Side-chain choices in a minibinder for a MerR regulator

The target is a DNA-binding transcriptional regulator of the MerR family from Gemmatimonadota, possibly a single domain of it. The site is mostly helical, with nonpolar side chains among charged ones and a few loop residues.

Target sequence: MKRPQREFYSIGEVCELFDVKPHVLRYWETQFPALSPPKNRSGNRVYRARDLELIALIRHLVHDERYTLEGARKRIDELRQEGAASQEAARALERSFVRSLRAELEEILTLLE

The binder has 74 residues and meets the target with two helices.

Starting sequence: MTKKELAIELAGITEDFGIKLYKNFMENLKLMLLAGKITKSELETKKKALREDNIEDYVAYRKQVKKYKKLIKQ

All structures and outcomes here are computed, not measured. Each variant is compared with the baseline, the best design so far. Substitutions are always in the binder, and target residues are marked as such.

Suppose we introduce p.Met26Lys and p.Glu52Tyr. What happens to binding?

Prediction: Binding stays about the same, so the baseline stands. Position 26 has no steady contact in either form. Tyr52 keeps the glutamate's contact with target Gln5 and adds target Ala49, while a hydrogen bond and a salt bridge disappear elsewhere, perhaps offsetting that gain.

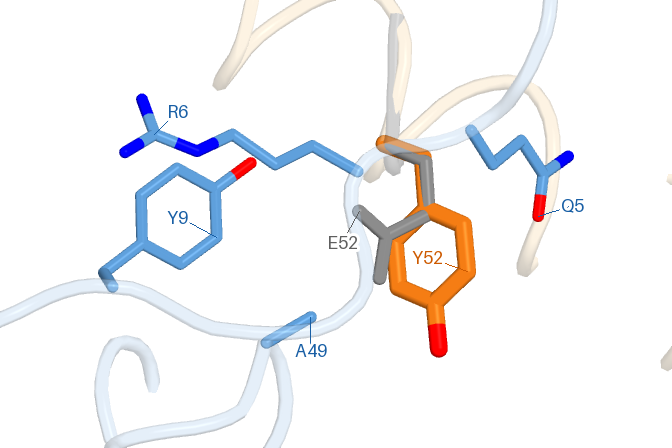
Close-up of p.Glu52Tyr, with the old side chain gray, the new one orange, and target residues, including Gln5 and Ala49, blue. The close-ups each come from a single predicted structure, whose polar contacts are dashed; some don't hold up in repeat predictions, and the text doesn't count them.

If p.Phe17Gln and p.Arg62Pro were made, would binding suffer?

Prediction: Yes, severely. In the baseline, Phe17 rests against target Phe97, and Arg62 forms salt bridges with target Asp19 and Glu104. The variant cannot be placed reliably. Glutamine removes an aromatic ring, while proline removes a charge and probably disrupts the second helix.

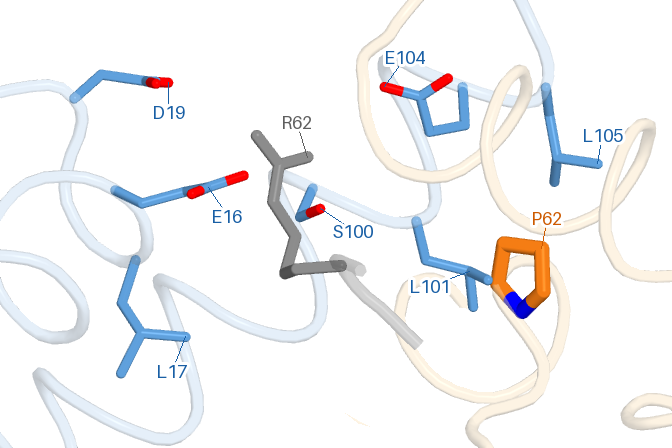
p.Arg62Pro laid onto the baseline pose, with target Asp19, Ser100 and Glu104.

Consider p.Lys4Ile with p.Glu56Arg. Do they raise, lower or preserve binding?

Prediction: They roughly preserve it, and neither is kept. Ile4 touches target Leu112 as lysine does. Glu56 hydrogen-bonds to the backbone of target Arg6, whereas Arg56 only grazes target Glu7 and Tyr9, suggesting that this bond is dispensable.

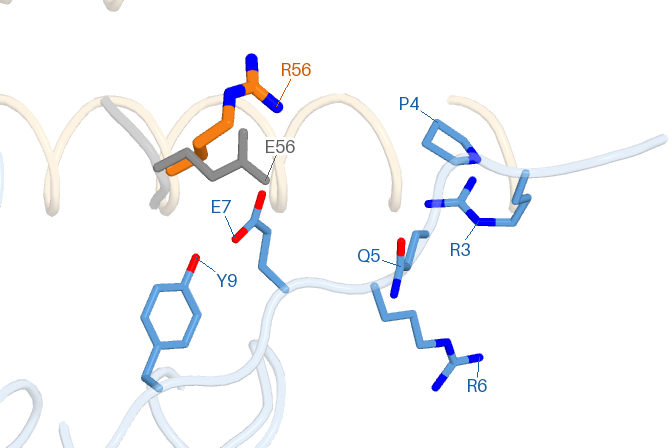
p.Glu56Arg with target Arg6, Glu7 and Tyr9.

What happens to binding with p.Glu52Ile, p.Ile55Tyr and p.Val65Tyr?

Prediction: Binding decreases sharply. Baseline Glu52 touches target Gln5, Ile55 sits among target Tyr9, Ala49 and Leu93, and Val65 meets target Glu104. The tyrosines may be too bulky, but there is no dependable pose to check.

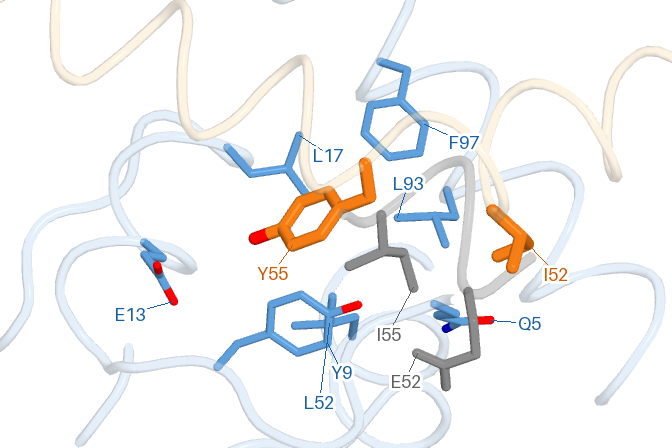
p.Ile55Tyr and p.Glu52Ile with target Gln5, Tyr9 and Leu93.

Would binding suffer under p.Arg51Lys, p.Asp57Glu and p.Tyr58Asn?

Prediction: Yes, greatly. The first two substitutions conserve charges that pair with target Glu53 and Arg3. Asparagine lacks the ring that Tyr58 lays against target Leu17, Phe97 and Ser100, making it the likeliest cause, although the variant's placement is uncertain.

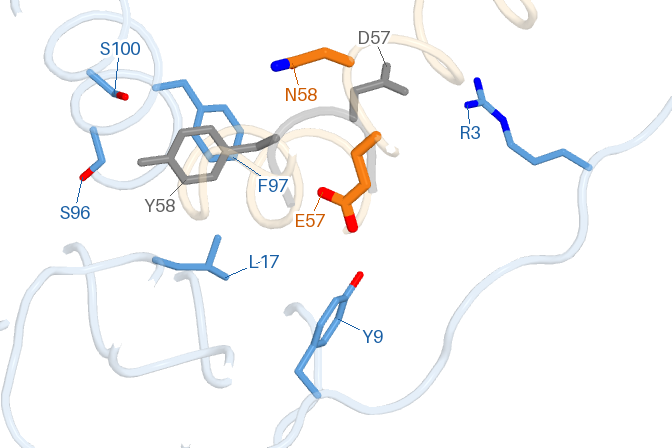
p.Tyr58Asn and p.Asp57Glu laid onto the baseline pose, with target Arg3, Leu17 and Phe97.

Take p.Met32Asp with p.Asn54Ile. Is binding raised, lowered or preserved?

Prediction: It is raised, and this variant becomes the baseline. Position 32 makes no steady contact before or after. Both residues at 54 touch target Phe97, but nonpolar isoleucine plausibly suits that ring better. Tyr58 also gains a hydrogen bond to target Ser100.

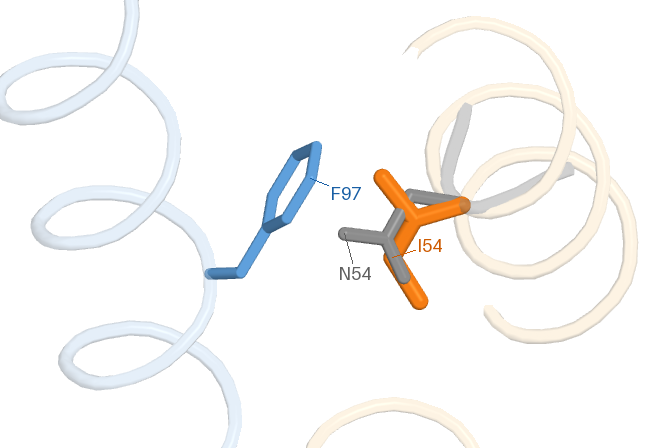
p.Asn54Ile with target Phe97.

Suppose we introduce p.Gly18Phe, p.Leu29Arg and p.Tyr58Met. How does binding respond?

Prediction: Binding increases, and all three carry forward. Phe18 packs against target Leu101, which glycine hardly reaches, and Arg29 gives a previously unengaged position a salt bridge to target Glu94. Met58 retains target Leu17 and Phe97 but loses the hydrogen bond to target Ser100. The gains on the first helix may outweigh that loss.

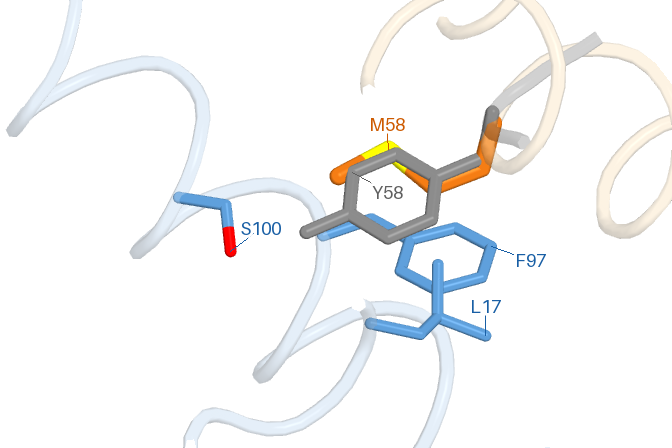
p.Tyr58Met with target Leu17, Phe97 and Ser100.

If p.Ala7Trp, p.Glu56His and p.Met58Tyr were made, would binding suffer?

Prediction: Yes, badly. Ala7 fits against target Leu111 and Leu112, while tryptophan trades the latter for target Ile108. His56 leaves target Gln5 and Arg6 for target Arg3, and Tyr58 regains target Ser100. Ile72 loses target Leu111, so crowding by tryptophan is one possible explanation.

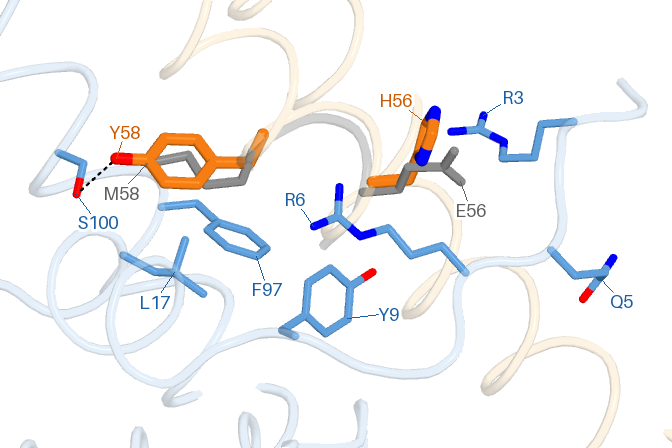
p.Met58Tyr and p.Glu56His with target Arg3, Leu17 and Phe97.

Consider p.Met58Arg with p.Lys66Arg. Do they raise, lower or preserve binding?

Prediction: They lower it substantially. Arg58 keeps methionine's partners and hydrogen-bonds to target Ser100, while Arg66 turns a glancing contact with target Glu16 into a salt bridge. These gains do not explain the drop. A charge beside nonpolar target Leu17 and Phe97 may be costly.

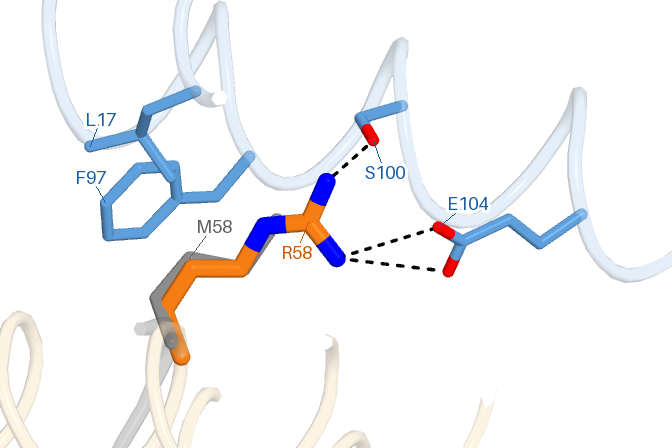
p.Met58Arg with target Leu17, Phe97 and Ser100.

What happens to binding with p.Ala11Met and p.Ile55Met?

Prediction: Binding decreases. Met11 keeps target Ile108 and adds target Leu105, but Met55 loses isoleucine's contacts with target Tyr9 and Phe97. A flexible, unbranched chain may fill that pocket less well.

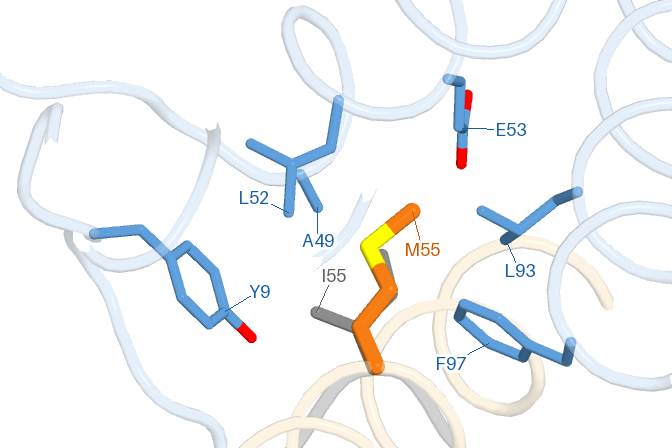
p.Ile55Met with target Tyr9, Leu52 and Phe97.

Would p.Thr14Asp, p.Lys63Asp and p.Val65Met weaken binding?

Prediction: Yes, greatly. Asp14 loses threonine's contact with target Leu105, Asp63 lies near the like charge of target Glu13, and Met65 moves from target Glu104 to target Leu105 and Ile108. The whole binder shifts, possibly because the nonpolar surface facing position 14 disfavors a charge.

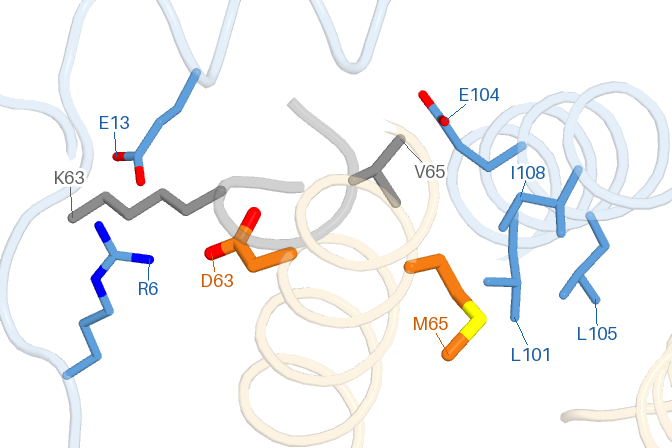
p.Val65Met and p.Lys63Asp with target Glu13, Leu105 and Ile108.

Take p.Asp53Glu with p.Val65Asn. Is binding raised, lowered or preserved?

Prediction: It is lowered sharply. Baseline Asp53 has no steady partner, while Val65 leans on target Glu104. Asparagine is polar and a poor helix former, which may matter, but without a reliable pose the cause stays open.

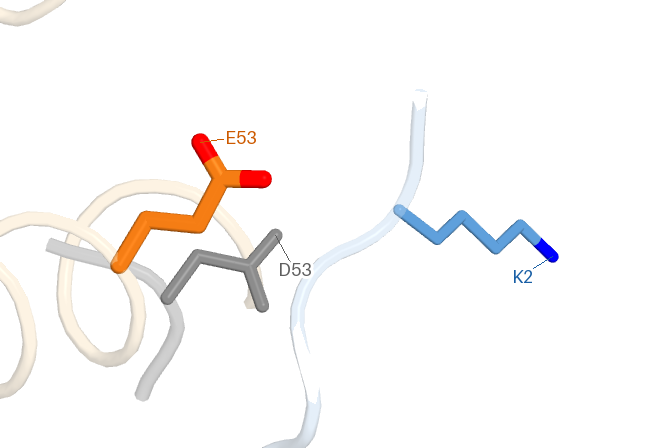
p.Asp53Glu with target Lys2.

Suppose we introduce p.Arg29Ile and p.Ile55Asp. What happens to binding?

Prediction: Binding falls steeply. No convincing complex emerges. Isoleucine cannot reproduce the salt bridge to target Glu94, and aspartate would put a charge into the largely nonpolar pocket of target Tyr9, Ala49, Leu52, Leu93 and Phe97.

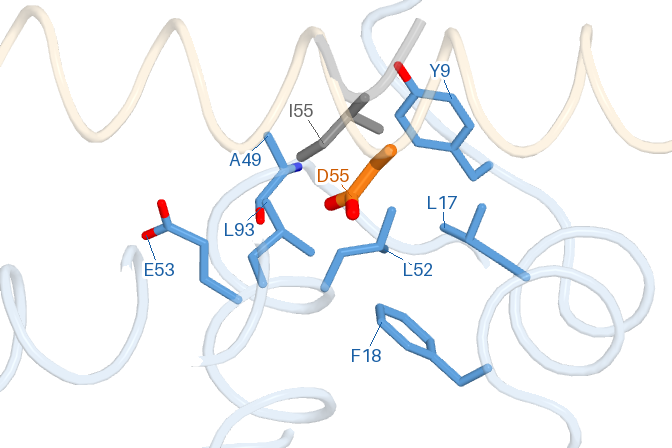
p.Ile55Asp laid onto the baseline pose, with target Tyr9, Leu52 and Leu93.

If p.Arg29Val and p.Ile55Leu were made, would binding suffer?

Prediction: Yes, severely. Leu55 keeps all of isoleucine's partners, but Val29 loses the salt bridge to target Glu94, and Phe25 loses target Glu94 and Val98. Loosening of the first helix is a plausible cause, though leucine's different shape may contribute.

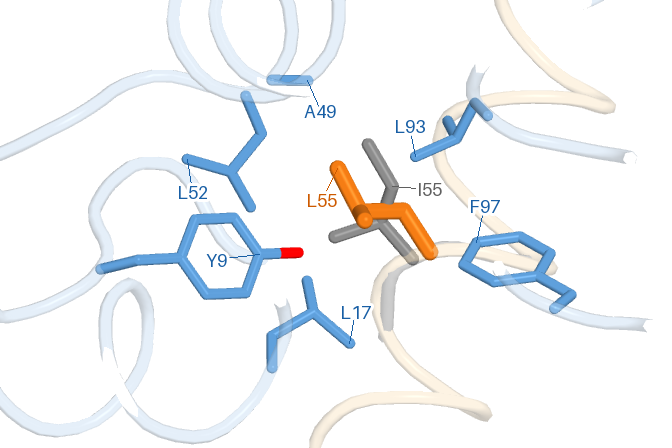
p.Ile55Leu with target Tyr9, Leu52 and Phe97.

Consider p.Arg51Asn with p.Ile55Asp. Do they raise, lower or preserve binding?

Prediction: They lower it greatly. The pair removes the charge that pairs with target Glu53 and puts an acid where Ile55 fills the nonpolar pocket. Either could explain why the binder finds no clear placement.

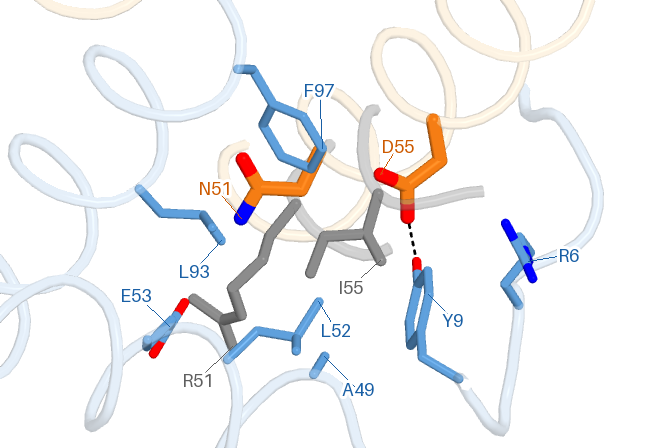
p.Ile55Asp and p.Arg51Asn with target Leu52, Glu53 and Leu93.

How does binding respond to p.Arg51Ala, p.Glu56Ile and p.Val59Pro?

Prediction: Binding decreases sharply. Baseline Arg51 pairs with target Glu53, Glu56 touches target Gln5 and Arg6, and Val59 meets target Tyr9 and Leu17. The new pose is uncertain, but a missing salt bridge and a proline within the helix are both likely liabilities.

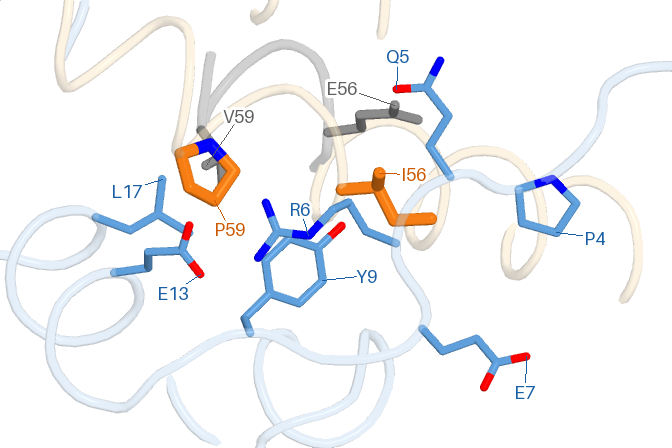
p.Val59Pro and p.Glu56Ile laid onto the baseline pose, with target Arg6, Tyr9 and Leu17.

Would binding suffer under p.Phe25Ile and p.Met58Tyr?

Prediction: No, it would improve, and both are kept. Ile25 retains target Glu94 but gives up target Val98. Tyr58 keeps target Leu17 and Phe97 and adds a hydrogen bond to target Ser100, while Phe17 regains target Phe97. This suggests that the earlier drop involving p.Met58Tyr depends on its companion substitutions.

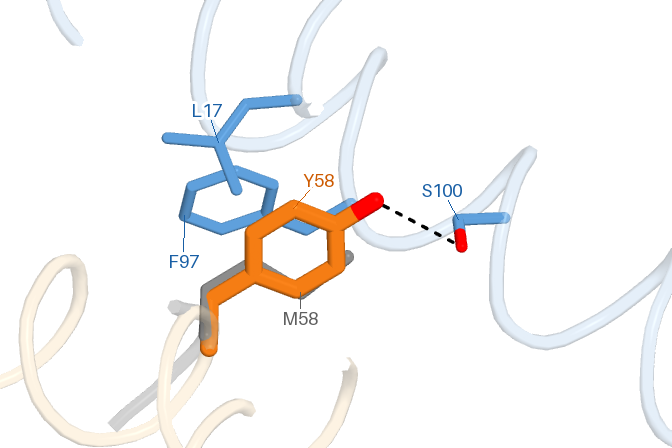
p.Met58Tyr with target Leu17, Phe97 and Ser100.

This last variant is the best overall, predicted to bind far better than the start through a confidently modelled interface. It carries p.Gly18Phe, p.Phe25Ile, p.Leu29Arg, p.Met32Asp and p.Asn54Ile, with position 58 back at tyrosine.

Final sequence: MTKKELAIELAGITEDFFIKLYKNIMENRKLDLLAGKITKSELETKKKALREDIIEDYVAYRKQVKKYKKLIKQ

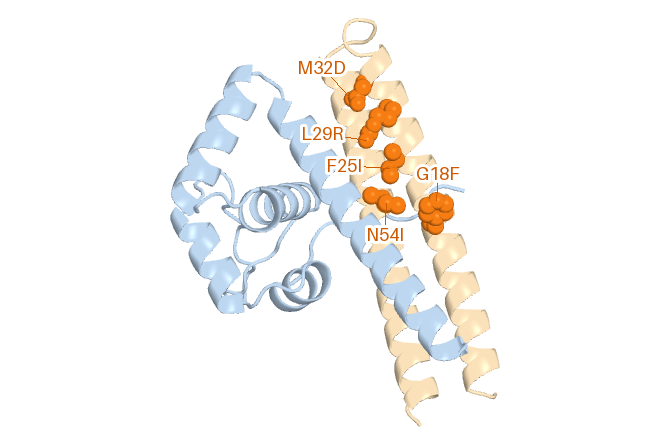
The final complex, with the target pale blue, the binder pale orange, and side chains that differ from the start as orange spheres.

No substitution is tested alone, so advice on single positions is inferred. The predictions favor a nonpolar core: Phe17, Phe18, Leu21 and Ile54 around target Phe97 and Leu101, and isoleucine at 55 in the pocket by target Leu52 and Leu93. Position 58 suits a large uncharged residue, tyrosine or methionine, while compact Ala7 and Thr14 suit the leucines near the target's C-terminus.

Around that core they favor complementary charges, with Arg29, Arg51 and Arg62 facing target Glu94, Glu53 and Glu104 respectively, and Asp32 reaching target Arg91 in the final model. They disfavor variants with proline in the second helix, charge at 14, 55 or 58, tryptophan at 7, or replacements for Arg29, Arg51, Ile55 or Val65.